The starting design is an 80-residue minibinder that rests its second and third helices against a sugar-binding domain-containing protein from Bacilli.

Starting design: GERFRRLKRRFERVLERLRQSLGKPASRATLREEKRFIMRLMRLMSQLRKAAKSKREKDQVLQLQGELNAAYARMQRKHQ

Target: HYYHDTAEFKTGSRFIKSLNGAWRFNFAKTPAERPVDFYQPDFDATDFDTIQVPGHIELAGYGQIQYINTLYPWEGKIYRRPPYTLNQDQLTPGLFSDAADNTVGSYLKTFDLDDAFKGQRIIIQFQGVEEALYVWLNGHFIGYAEDSFTRSEFDLTPYIQDQGNVLAVRVYKHSTAAFIEDQDMFRFSGIFRDVNILAEHASHI

Folding the sequences together gives this model.
Amino acid sequence: HYYHDTAEFKTGSRFIKSLNGAWRFNFAKTPAERPVDFYQPDFDATDFDTIQVPGHIELAGYGQIQYINTLYPWEGKIYRRPPYTLNQDQLTPGLFSDAADNTVGSYLKTFDLDDAFKGQRIIIQFQGVEEALYVWLNGHFIGYAEDSFTRSEFDLTPYIQDQGNVLAVRVYKHSTAAFIEDQDMFRFSGIFRDVNILAEHASHI
Amino acid sequence: GERFRRLKRRFERVLERLRQSLGKPASRATLREEKRFIMRLMRLMSQLRKAAKSKREKDQVLQLQGELNAAYARMQRKHQ
């Protein structure tokens, strides 16, 4: 690892830790079946499966393959688009529909900080998640994002611990973006690209 | 066991054919062929999970899953 470090020309240094590998995982066929409280630090995940990250949920054998050129899962319902686009009061911004065919993956990963990360500004980086994601750290809500192929970053610093961190990620298969896209590819979901923890020096500009 | 080893060899052969197709230029014909290989690999993964009994075999399933994930990601980038 190389630094260009002088007082006049200091740039931010990044230490990187991969969170790729085996995560604990629950698949719900509908939002109603999701483990609502899985993000709490005392949640009992004994009956969760293990899934490889990065990887699509459907490639791991969950759910049904959906080709993008087929009918959208909500077509033929009372709404022609996801309920999220209909200004649902029961949905917060970025939440997805309660539609019965909108599957939900719930992921758990534990990790400790190496010495180089302690006391630093800590960012989690998801290189790609399909489609909508919620992130918690140590029981605290961190953030929400949707956008299949762009990087999402969240500041973990307020709730990060030196040891025993519990990262919880909930991924819903469908969002507004899925309604707009007309691609000739499998329609899969999940944390499909790298997940990294980054440390940045607090004194950089 | 013997059934697991036969399934693993078949999976590896289909994966190699997928990798060979991924080395060809992107086209609708190669995309269709690669989708068919992905479908076969997913079916073989289901069979491998059922056939895996020992810890060694279960670890091998996780490894093969990782290889399938990587091949799919390559296909996705190739045709985007």

Binder residues Lys35, Ile38, Met39, Tyr72 and Met75 gather around target Phe186, while Met42, Leu68 and Tyr72 cover target Leu59. Binder Arg49, Gln65 and Asn69 hydrogen-bond to the target's backbone. All structures and outcomes here are computed, not measured.

## Variant 1

The binder takes glutamine in place of Asn69 and phenylalanine in place of Tyr72. Asn69 bonds to target Pro54's backbone; Tyr72 touches target His56, Leu59, Phe186 and Phe188. Is predicted binding increased, decreased or unchanged?

Prediction: Increased, making this the working design. Gln69 bonds to target His56's backbone and reaches Leu59, while Phe72 keeps the ring's contacts. Neither substitution can be credited alone.

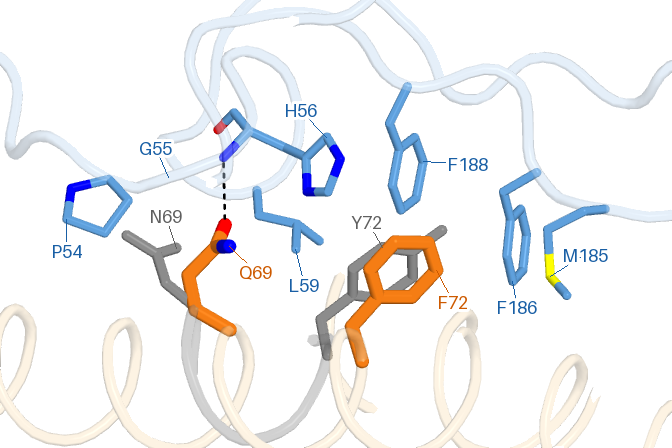
Gln69 and Phe72 near target His56 and Leu59, with old side chains gray, new ones orange and target residues blue. Throughout, dashed lines are the polar contacts of just the one model drawn; the description keeps to bonds found in a majority of the models.

## Variant 2

Binder Met42 nestles among target Glu58, Leu59, Ile65 and Phe188. Is tryptophan in place of Met42 likely to make the binder stickier?

Prediction: No, far less sticky, and methionine stays. No reliable pose emerges, suggesting that the rigid double ring is too bulky here.

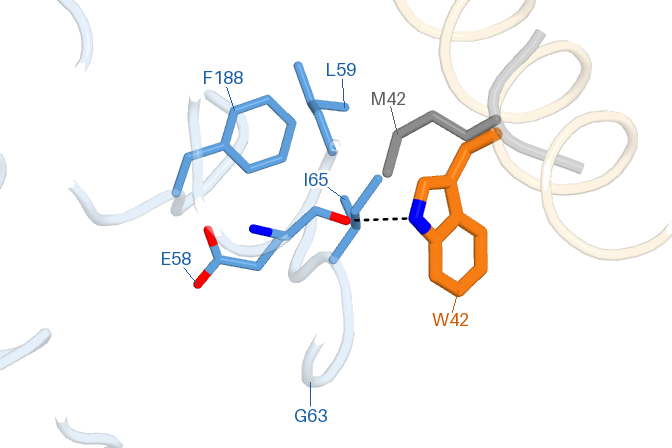
Tryptophan in place of Met42, by target Leu59, Ile65 and Phe188.

## Variant 3

Arg17, on the binder's first helix, has no lasting target contact. With glutamate in place of Arg17, would the modelled binder hold more firmly?

Prediction: No, about as firmly, and arginine stays. Glutamate also finds no steady partner, probably why reversing the charge matters little.

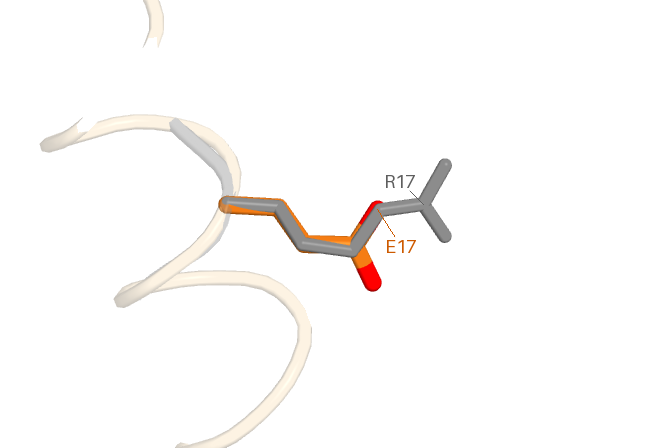
Glutamate in place of Arg17, with the old binder laid onto the new pose.

## Variant 4

Valine in place of Met42 alters the side chain touching target Glu58, Leu59, Ile65 and Phe188. Which is expected to bind more tightly, variant or working design?

Prediction: The working design, which stands. Valine retains only target Ile65, though binder Lys35 gains target Tyr67. The short, branched side chain probably underfills the site.

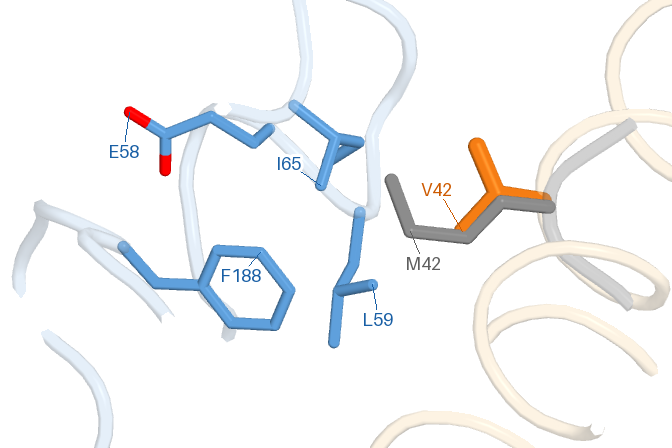
Valine in place of Met42, by target Leu59 and Ile65.

## Variant 5

This variant has histidine in place of Leu31 and phenylalanine in place of Gln76. Leu31 grazes target Asp184 and Met185; Gln76 grazes target His56, Glu130, Phe149 and Phe192. True or false: predicted binding weakens.

Prediction: True, and both are dropped. Phe76 meets target Phe149, but His31 has no steady contact and binder Gln69 loses its backbone bond. Either substitution could be responsible.

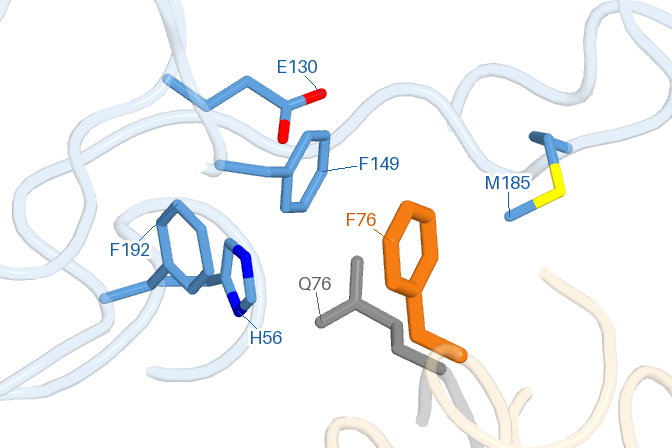
Phenylalanine in place of Gln76, near target His56 and Phe149.

## Variant 6

Binder Met39 touches target Ile65, Tyr67 and Phe186; binder Arg49 bonds to target Leu59's backbone. Briefly, what follows from tryptophan in place of Met39 and tyrosine in place of Arg49?

Prediction: A steep decline, so neither is kept. The binder cannot be confidently placed. Crowding or the loss of arginine's bond could explain this.

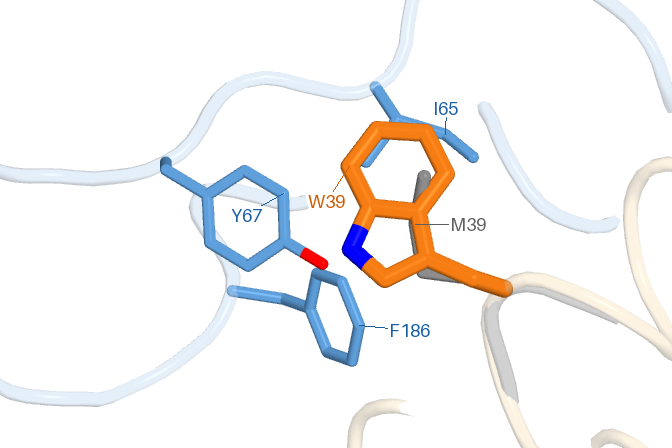
Tryptophan in place of Met39, laid onto the earlier pose near target Ile65, Tyr67 and Phe186.

## Variant 7

Glutamate in place of Arg49 changes just the residue bonded to target Leu59's backbone. Does predicted binding rise, fall or hold?

Prediction: It falls sharply, with no dependable pose, and arginine stays. Glutamate cannot donate a hydrogen bond to a backbone carbonyl, and its negative charge may be unwelcome there.

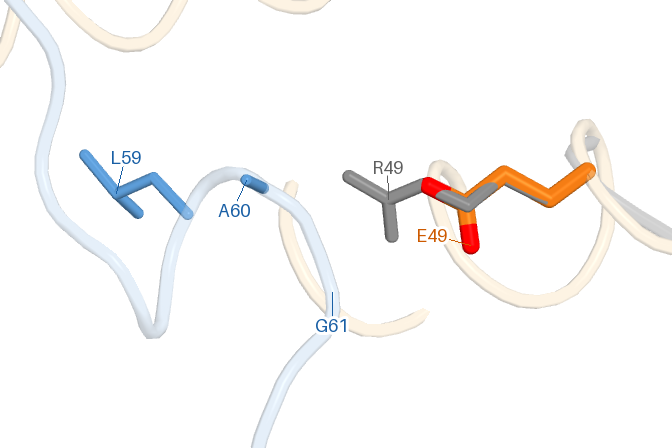
Glutamate in place of Arg49, laid onto the earlier pose near target Leu59, Ala60 and Gly61.

## Variant 8

Binder Leu62 has no steady contact, while Gln69 touches target Gly55 and Leu59 and bonds to His56. Are tyrosine in place of Leu62 and asparagine in place of Gln69 likely to make the binder stickier?

Prediction: Yes, and both carry forward. Binder Tyr62 lies against target Ala22 and Gln52, hydrogen-bonding with each, while Asn69 keeps only target Gly55. The new foothold may help, but its effect is not isolated.

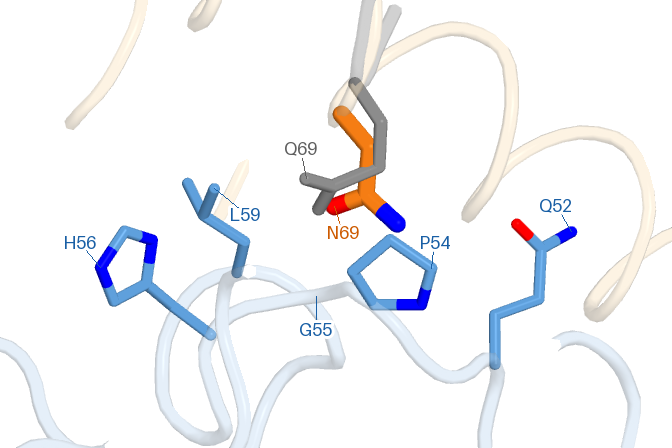
Asparagine in place of Gln69, near target Gly55 and His56.

## Variant 9

Binder Asn69 rests on target Gly55. With arginine in place of Asn69, would the modelled grip be firmer?

Prediction: No, much looser, and asparagine stays. Arginine only brushes the target, the binder shifts, and its Tyr62 and Phe72 lose target Gln52 and His56, respectively. A long, charged side chain probably fits poorly against this loop.

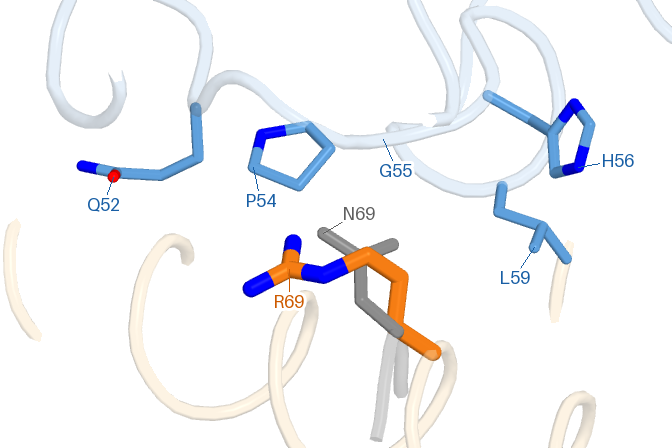
Arginine in place of Asn69, near target Pro54, Gly55 and Leu59.

## Variant 10

Glutamate in place of Met39 puts a charge where methionine touches target Ile65 and Phe186. Which is expected to bind more tightly, variant or working design?

Prediction: The variant, which becomes the working design. Glu39 keeps only target Phe186, and binder Lys35 loses target Met185. These contacts do not explain the gain.

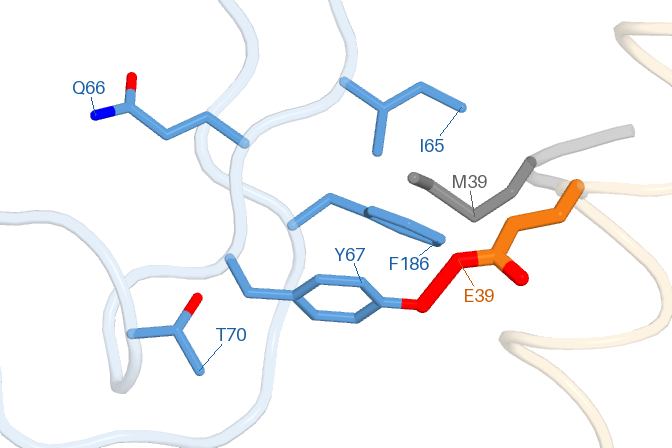
Glutamate in place of Met39, near target Ile65, Tyr67 and Phe186.

## Variant 11

Here the binder has glycine in place of Leu68, which covers target Leu59, and proline in place of Gln76, which only skims the target. True or false: predicted binding weakens.

Prediction: True, greatly, and both are discarded. Neither new residue makes steady contact, the pose moves, and binder Tyr62 and Phe72 lose contacts. Both glycine and proline can destabilize helices, so either may contribute.

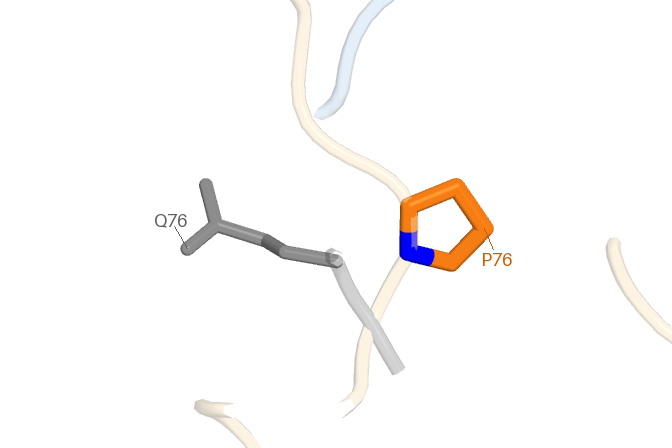
Proline in place of Gln76, with the old binder laid onto the new pose.

## Variant 12

Binder Glu39 touches target Phe186; binder Met42 touches target Glu58, Leu59, Ile65 and Phe188. Briefly, what follows from glutamine in place of Glu39 and leucine in place of Met42?

Prediction: A large decline, without a trustworthy pose, so neither is kept. Branched leucine may fit poorly, echoing the other Met42 substitutions, but the lost charge could also matter.

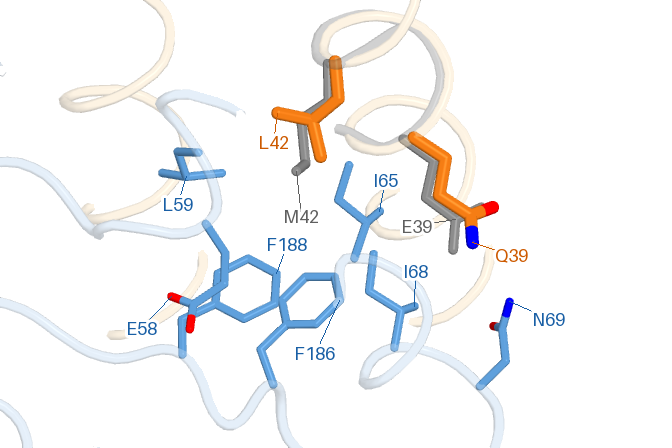
Binder substitutions Gln39 and Leu42, near target Leu59, Ile65 and Phe186.

## Variant 13

Tyrosine in place of Phe72 returns a hydroxyl to the ring touching target His56, Leu59, Phe186 and Phe188. Is predicted binding increased, decreased or unchanged?

Prediction: Increased, and tyrosine is kept. The ring's partners stay the same, but binder Glu39 reaches target Ile65, and binder Gln65 and Asn69 gain bonds to target Ala60 and Gln52, respectively. The benefit may come from subtly better seating.

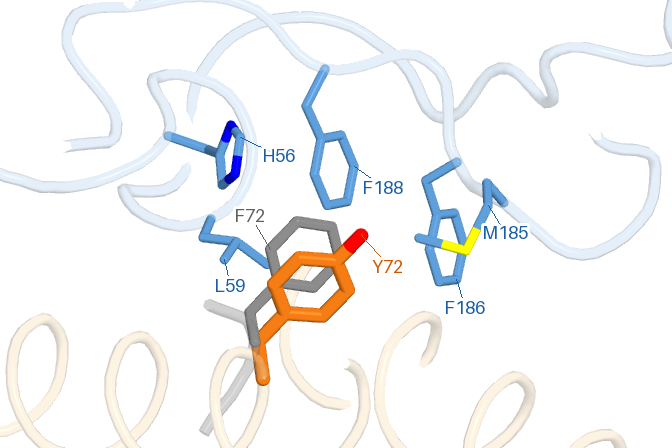
Tyrosine in place of Phe72, among target His56, Leu59, Phe186 and Phe188.

## Variant 14

Binder Ser46 sits against target Gly61. Is glutamine in place of Ser46 likely to make the binder stickier?

Prediction: No, likely unchanged, so the working design stands. Glutamine keeps that contact and bonds to target Gly63's backbone, but binder Leu31 and Lys35 lose contacts, perhaps offsetting the bond.

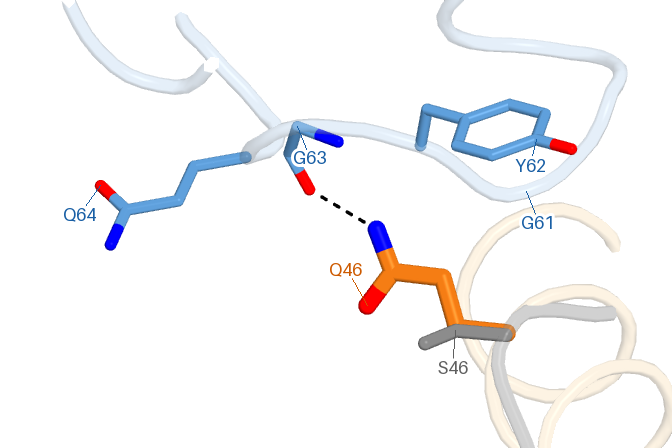
Glutamine in place of Ser46, near target Gly61 and Gly63.

## Variant 15

Binder Ser46 touches target Gly61; binder Tyr62 bonds to target Ala22 and touches Thr50, Ile51 and Gln52. With glutamine in place of Ser46 and leucine in place of Tyr62, would the modelled binder hold more firmly?

Prediction: Yes, and both carry forward. Gln46 bonds to target Gly63, and Leu62 covers target Thr50 through Gln52. Binder Gln65 gains a bond to target Gln52 as binder Asn69 loses one. Since Gln46 alone changes little, leucine or the pairing probably supplies the gain.

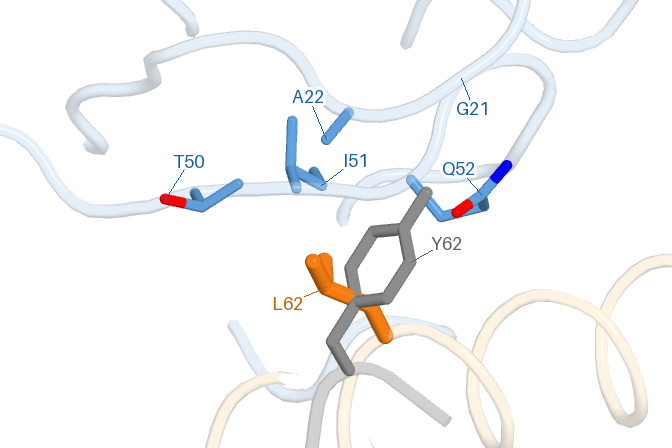
Leucine in place of binder Tyr62, near target Thr50, Ile51 and Gln52.

## Variant 16

This variant has isoleucine in place of Leu31, which grazes target Met185, and glycine in place of Gln65, which bonds to the backbone of target Gln52 and Ala60. Which is expected to bind more tightly, variant or working design?

Prediction: The working design, by far, so it stands. Ile31 has no steady contact, Gly65 merely brushes target Leu59, and binder Glu39 loses target Ile65 and Tyr67. Losing glutamine's bonds is a plausible cause, though not tested alone.

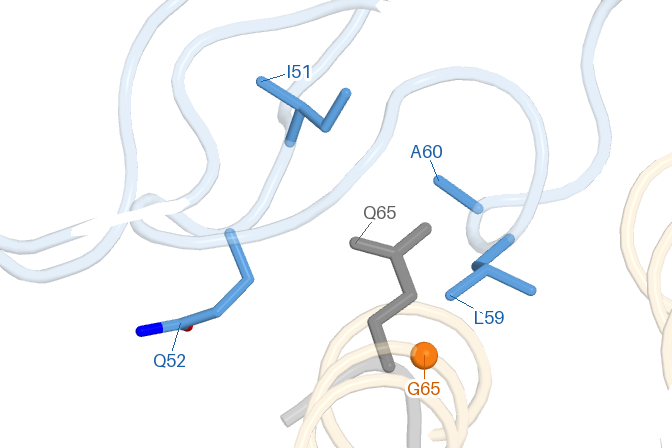
Glycine in place of Gln65, near target Gln52 and Ala60.

## What the target wants

The best design is variant 15: GERFRRLKRRFERVLERLRQSLGKPASRATLREEKRFIERLMRLMQQLRKAAKSKREKDQVLQLQGELNAAYARMQRKHQ

It is predicted to bind far better than the start, with a confidently modelled interface, yet differs only by Glu39 and Gln46.

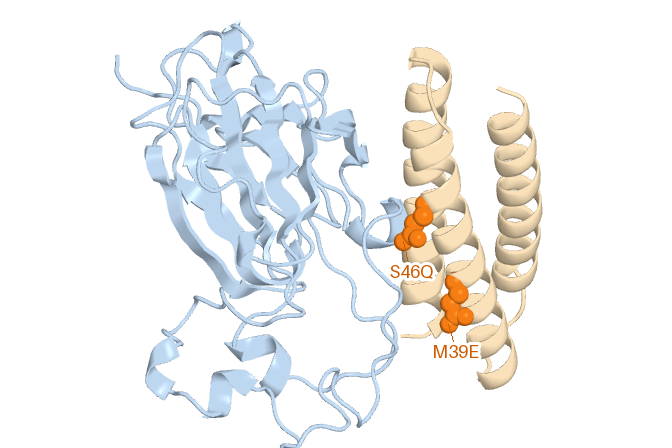
The final complex, with the target pale blue, the binder pale orange, and binder Glu39 and Gln46 as orange spheres.

The predictions favor a nonpolar core over target Leu59, Ile65, Phe186 and Phe188, supplied by the binder's flexible Met42, aliphatic Ile38 and Leu68, and aromatic Tyr72. Around it, they favor hydrogen-bond donors facing the target's backbone: Arg49, Gln65 and an amide at binder position 69. Glutamate suits position 39, where it ultimately bonds to target Tyr67, and Gln46 is favored together with Leu62.

They disfavor bulky or short side chains at binder position 42, negative charge at 49 and arginine at 69. Glycine or proline in the third helix also looks risky, though each appears only alongside another substitution.